Side-chain replacements in a nanobody against a bacterial DUF1289 domain-containing protein

The target was a bacterial DUF1289 domain-containing protein.

Target sequence: MNQSITTTKNRATKPGSIKPNTTEAMRSLLSEIRRCIPLDLPEASLCGGKCLGCSKKMLEMLDTEVCFWESRLDDEVPGLADLKSLQRLAERTHKILKRNQLV

Starting nanobody: QVQLVESGGGLVQAGGSLRLSCAASGFDLGFFRTAWYRQAPGKEREWVAAILIIGGGTKYADSVKGRFTISRDNAKNTVYLQMNSLKPEDTAVYYCYVYGSPDYWGQGTQVTVSA

Backbone model:
């Protein structure tokens, strides 16, 4: 993506009067999910007799939600409920993966 | 308005403890990775610790592992750095840093550890 990019500087000029930005919060949450949770973990790793609570199912659900928001953030502003819902799913997924020693 | 306010710095003897606070307003810290950095006189700002958004994950610089603990209280929208077994080389201005787009920095709080 090195062409057609508007040169508008979207620097974080946060002088005083700017309200919290749920889009920025969602971008932060999505990035952290990808950093902390191995969404692309091979299936062989997921079902080797330690698949308590369906780690594969949780990863698939989380991946779907992550991809959904990544594709929408340029066009839609998430609500606080969207942020909390995704965060809760990510926490549940992480807990199950940790229990299964996959993270 | 987004603000980060650090507090809890001061003068302490080597071996002592301090707890730093970084209180945020204008946004919810629960959705952002937060870190502590420090800068000693004449040195570059260095990363100290970070707290992740998911799973209560924490990371520490080797120089502070086992002595410092980062935590978050979402109800107070505040991140803490508990500093134990302080050494003179921990003397620095400590900054709260929130990873975002843009990044946010606090004003800093001075920690001085006397021999």
């Amino acid at each position: 993506m090195n062409q057609s990019i508007t040169t508008t500087k979207n620097r974080a000029t946060k002088p005083g009067s700017i309200k919290p930005n749920t889009t920025e919060a969602m971008r932060s949450l999505l990035s952290e999910i990808r950093r902390c949770i191995p969404l692309d973990l091979p299936e062989a790793s997921l079902c080797g007799g330690k698949c308590l609570g369906c780690s594969k199912k949780m990863l698939e659900m989380l991946d779907t939600e992550v991809c959904f928001w990544e594709s929408r953030l340029d066009d839609e502003v998430p609500g606080l409920a969207d942020l909390k819902s995704l965060q809760r799913l990510a926490e549940r997924t992480h807990k199950i993966l940790k229990r299964n020693q996959l993270v | 308005q987004v603000q980060l306010v650090e507090s809890g710095g001061g003068l302490v003897q080597a071996g002592g403890s301090l707890r730093l606070s970084c209180a945020a307003s204008g946004f919810d810290l629960g959705f952002f990775r937060t870190a502590w950095y420090r800068q000693a006189p004449g040195k570059e700002r260095e990363w100290v610790a970070a707290i992740l958004i998911i799973g209560g994950g924490t990371k520490y610089a080797d120089s502070v592992k086992g002595r410092f603990t980062i935590s978050r209280d979402n109800a107070k929208n505040t991140v803490y750095l508990q500093m134990n077994s302080l050494k003179p080389e921990d003397t620095a201005v400590y900054y709260c840093y929130v990873y975002g787009s843009p990044d946010y920095w606090g004003q800093g709080t001075q920690v001085t550890v006397s021999a």

All structures and outcomes here were computed, and none was confirmed by experiment.

The first design, I53F in CDR2 (numbered sequentially along the chain), sharply reduced predicted target engagement relative to its parent, the starting nanobody. The isoleucine had rested against target L29 and E32, whereas the variant could not be placed reliably. An aromatic ring was probably too bulky there, and I53 stayed.

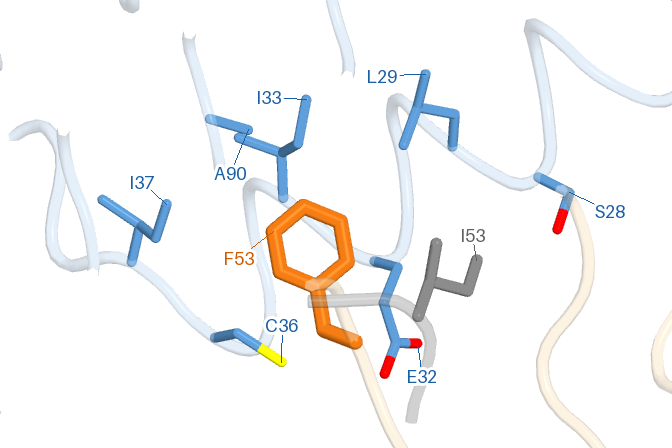
I53F overlaid on the parent's pose, with the old side chain gray, the new one orange, and target residues including L29, E32 and I33 blue. The close-ups each come from a single predicted structure, whose polar contacts are dashed; the text counts only contacts that most of the models share.

With F31M in CDR1, the modelled grip was far looser than before. The phenylalanine had packed against target A25, L80, L83 and Q87, with a backbone hydrogen bond to target S28. Methionine gave no dependable pose, suggesting that a flexible hydrophobic chain could not stand in for a flat ring.

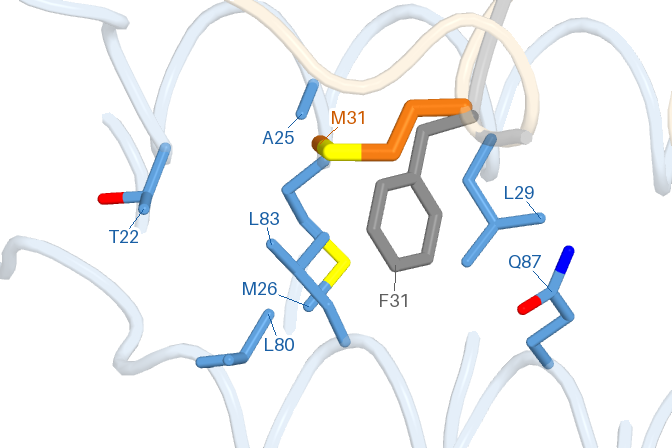
F31M on the parent's pose, near target A25, L80, L83 and Q87.

F31W was predicted to be a better binder and became the parent. Tryptophan kept the contacts with target A25, S28, L83 and Q87, gave up L80, and reached L29 and K84. Binder I54 also gained target L29, while binder G30 and S101 lost their backbone hydrogen bonds to target Q87 and E24, respectively. The broader ring plausibly covered this partly hydrophobic surface well enough to outweigh those losses.

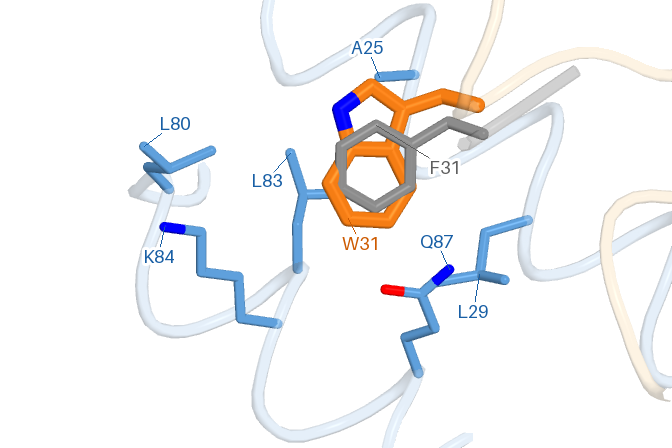
F31W among target A25, L29, L80, L83, K84 and Q87.

I54R in CDR2 greatly reduced computed engagement. The isoleucine had sat among target L29, E32, I33 and H94, and arginine left the binding geometry unresolved. Despite the nearby glutamate, a long charged side chain seemed ill suited to packing against leucine and isoleucine.

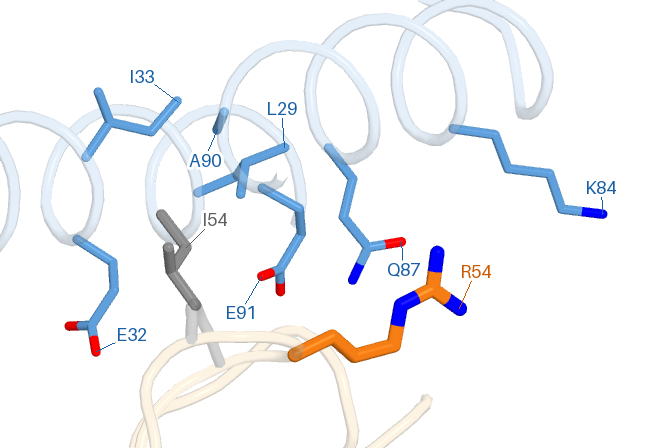
I54R on the parent's pose, near target L29, E32, I33 and A90.

The predicted grip of G55N in CDR2 was about as tight as before, so the parent stayed. Asparagine preserved glycine's backbone hydrogen bond to target E91, added hydrogen bonds to that residue's backbone and to target H94, and packed against target E91 and K95. However, the pose moved, and binder I54 traded target L29, E32 and I33 for E91. The polar gains may have been offset by lost packing.

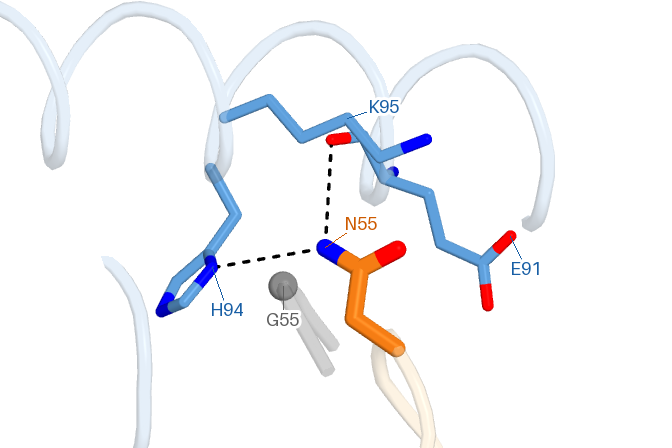
G55N beside target E91, H94 and K95.

G55K was modelled as a far worse binder than the parent. Glycine's backbone had bonded to target E91, and although lysine could in principle pair with that glutamate, no trustworthy complex emerged. Its length or charge may have been harder to accommodate than the small, neutral asparagine.

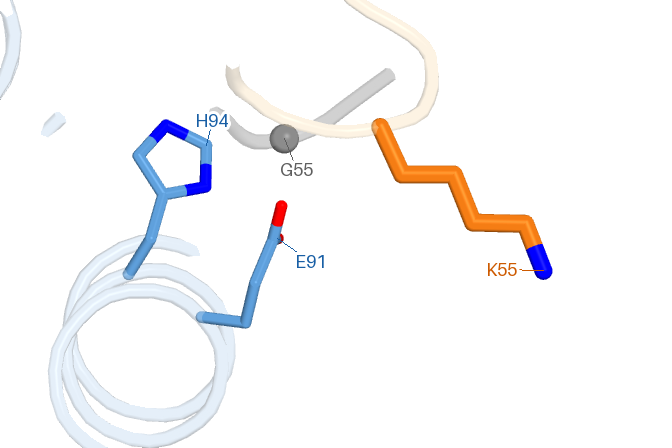
G55K on the parent's pose, beside target E91 and H94.

R33K in CDR1 lowered predicted engagement by a wide margin. The arginine had packed against target E32 and R35 and formed a salt bridge with E32, despite the like charge of R35. Lysine kept the charge but yielded no reliable pose, so the reach and hydrogen-bonding geometry of the guanidinium group probably mattered.

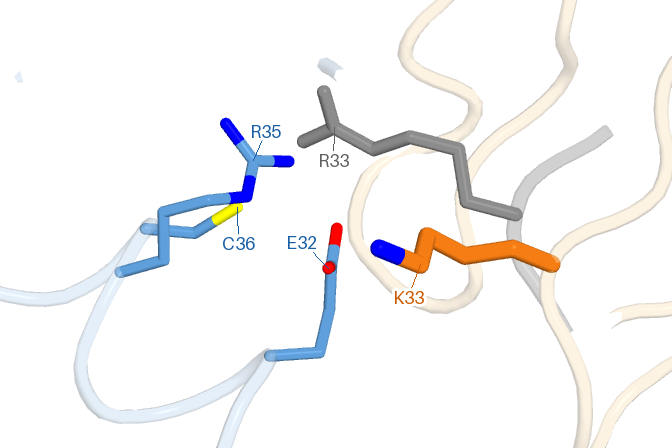
R33K with target E32, R35 and C36.

D103N in CDR3 left the computed grip essentially unchanged and was not carried forward. Neither aspartate nor asparagine made a consistent target contact, which likely explained why removing the charge mattered so little.

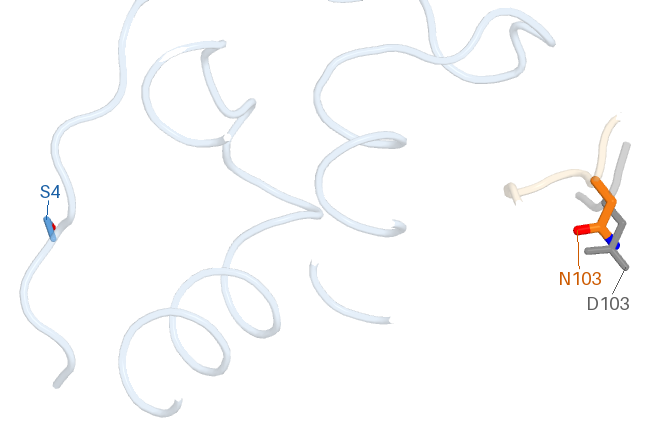
D103N with target S4.

W31Q was expected to bind much worse than the parent. Tryptophan had spanned target A25, L29, L83, K84 and Q87, but with glutamine the nanobody had no well-defined position. Together with the methionine result, this pointed to a need for a broad aromatic face.

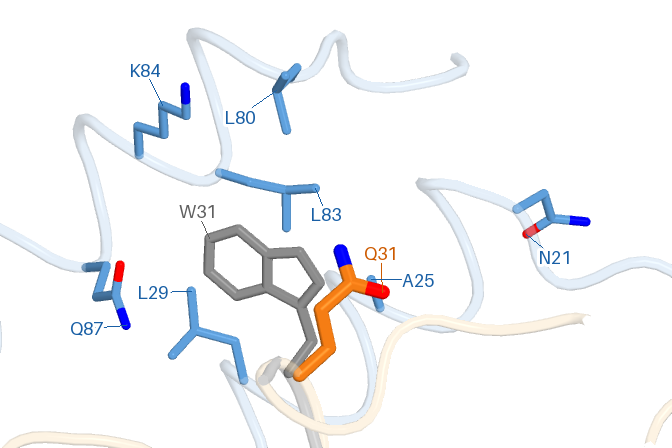
W31Q on the parent's pose, near target A25, L29, L83, K84 and Q87.

With I53L, predicted engagement was comparable to the parent's, and isoleucine was retained. Leucine kept the packing and backbone hydrogen bond with target E32, although the pose shifted and both binder residues 53 and 54 lost target L29. The position appeared to tolerate an aliphatic side chain of equal size much better than phenylalanine.

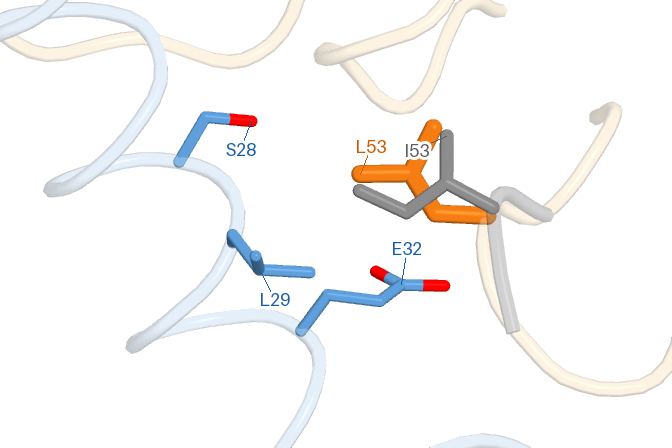
I53L beside target S28, L29 and E32.

G55E made the modelled grip far looser. Where glycine had hydrogen-bonded to target E91, glutamate produced no credible arrangement. Repulsion from E91 may have contributed, but since lysine also failed, the simpler inference was that long, charged side chains of either sign fitted poorly.

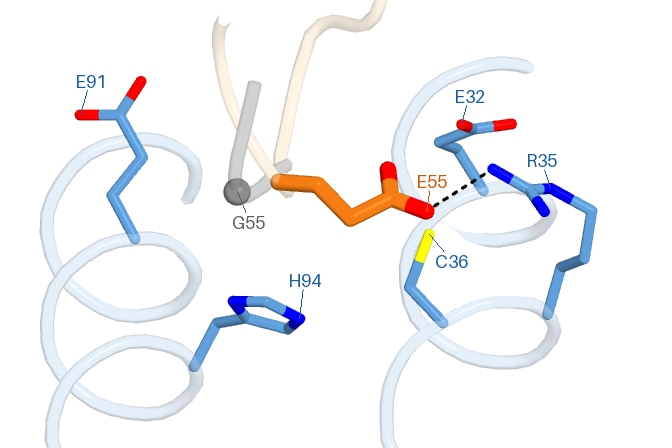
G55E with target E32, R35, C36, E91 and H94.

F32D in CDR1 was a far worse predicted binder than the parent. The phenylalanine had lain along target helix residues E24, A25 and S28, and the variant's placement was uncertain. Aspartate presumably removed that packing surface while bringing a negative charge near target E24.

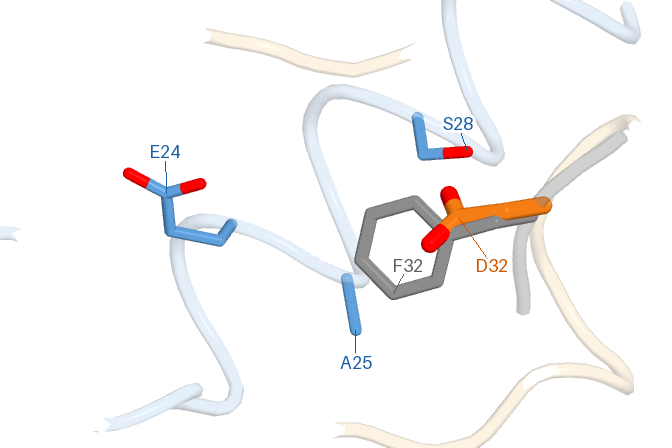
F32D on the parent's pose, beside target E24, A25 and S28.

I54V steeply reduced computed engagement. Valine is only one carbon smaller than the isoleucine that had touched target L29, E32, I33 and H94, yet it gave no dependable pose. With arginine also disfavored, the site seemed to require both hydrophobic character and sufficient reach.

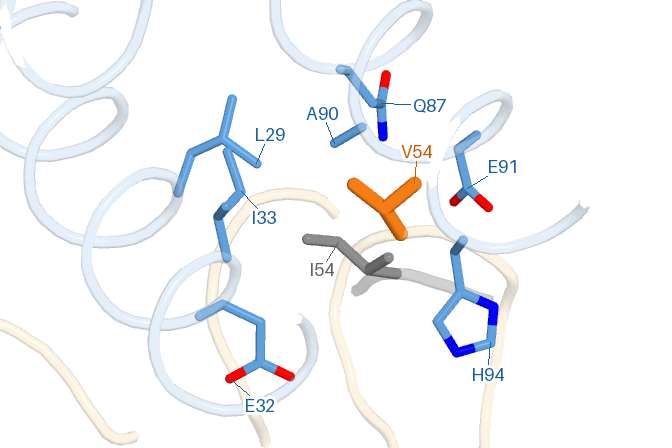
I54V on the parent's pose, near target L29, E32, I33 and H94.

Y99E in CDR3 tightened the predicted grip and joined F31W in the parent. Tyrosine had only grazed target S28, whereas glutamate formed a salt bridge with target R35. The pose adjusted, and binder S101 regained its backbone hydrogen bond to target E24. The new negative charge may also have eased the repulsion between target R35 and binder R33.

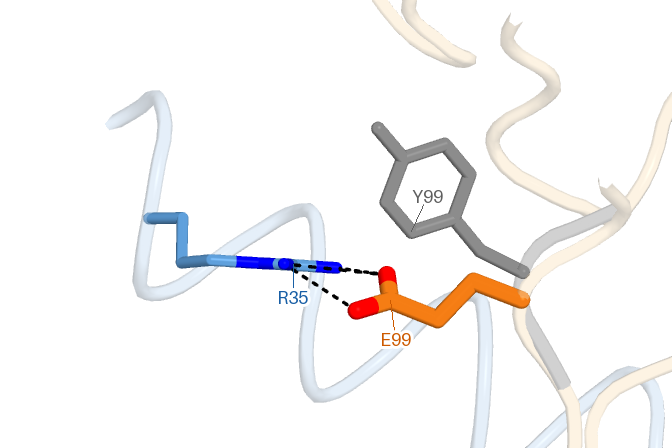
Y99E with target R35.

Y104P in CDR3 was computed to be a better binder than that parent and was carried forward too. Tyrosine's hydrogen bond to target E24 disappeared, and proline made no persistent contact itself. As the pose shifted, binder S101 settled against target P20, and binder P102 against target K19 and P20. Meanwhile, binder W31 lost target L29, and S101 lost its bond to target E24. Proline's restricted backbone may have shaped CDR3 so that its neighbors met the target loop.

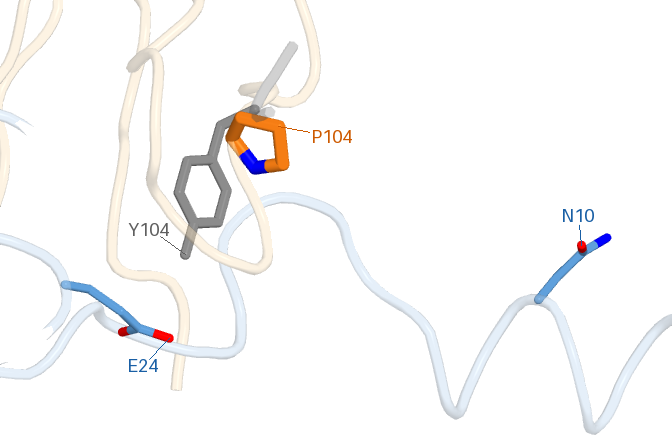
Y104P with target N10 and E24.

F32W strongly reduced predicted engagement relative to the new parent. Phenylalanine had by then been contacting target P20 as well as E24, A25 and S28, and tryptophan left no convincing bound pose. Given the aspartate result, this site appeared to need a hydrophobic side chain of limited size.

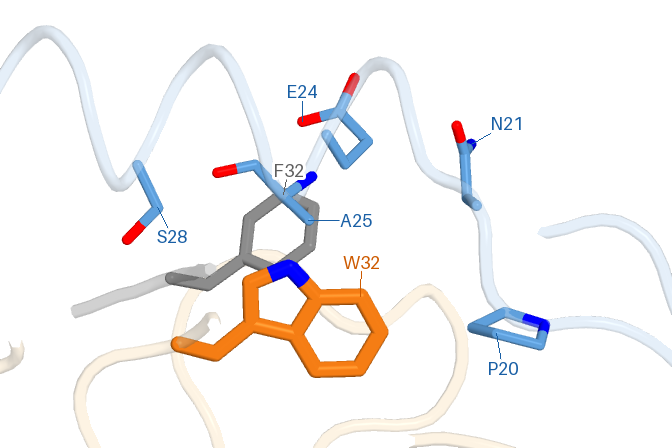
F32W near target P20, E24, A25 and S28.

With R33G, the modelled grip was much looser than before. Glycine gave up the salt bridge to target E32 and the packing against target R35, and only brushed target S28. Binder L52 gained packing against target E32, and binder D103 a hydrogen bond to target S17, but these evidently did not compensate. As with lysine, losing arginine's particular interactions was the likely cost.

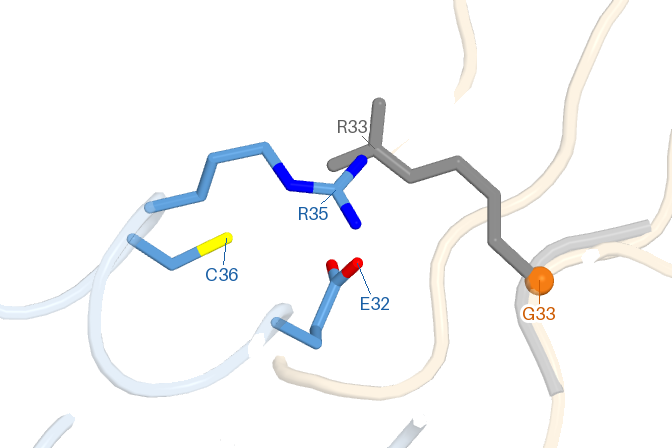
R33G with target E32, R35 and C36.

The best design overall was F31W/Y99E/Y104P, which had a confidently modelled interface and was predicted to bind far better than the starting nanobody.

Final sequence: QVQLVESGGGLVQAGGSLRLSCAASGFDLGWFRTAWYRQAPGKEREWVAAILIIGGGTKYADSVKGRFTISRDNAKNTVYLQMNSLKPEDTAVYYCYVEGSPDPWGQGTQVTVSA

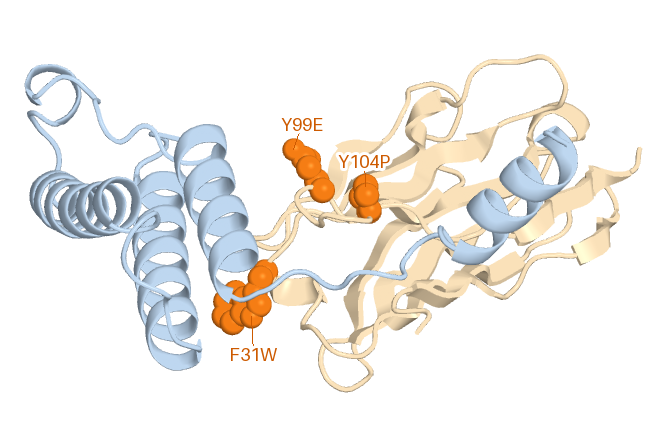
The whole final complex, with the target pale blue, the binder pale orange, and the F31W/Y99E/Y104P side chains as orange spheres.

Taken together, the predictions favored closely fitted side chains against the target's helices. In the binder's CDR1, that meant a large aromatic at 31, preferably tryptophan, against target A25, L83, K84 and Q87, phenylalanine at 32 against target P20, E24, A25 and S28, and arginine at 33 paired with target E32. In CDR2, it meant isoleucine or leucine at 53 against target E32, isoleucine at 54 against target I33, A90 and H94, and glycine or asparagine at 55 with a backbone bond to target E91. In CDR3, they favored glutamate at 99 opposite target R35 and proline at 104, with binder residues 101 to 103 lying along the target loop from G16 to P20.

The predictions argued against methionine or glutamine at binder position 31, extra bulk at 32 or 53, a charged side chain at 32, 54 or 55, and removing the side chain at 33. Even the conservative-looking R33K and I54V were strongly disfavored, so at these positions shape appeared to matter as much as chemical class.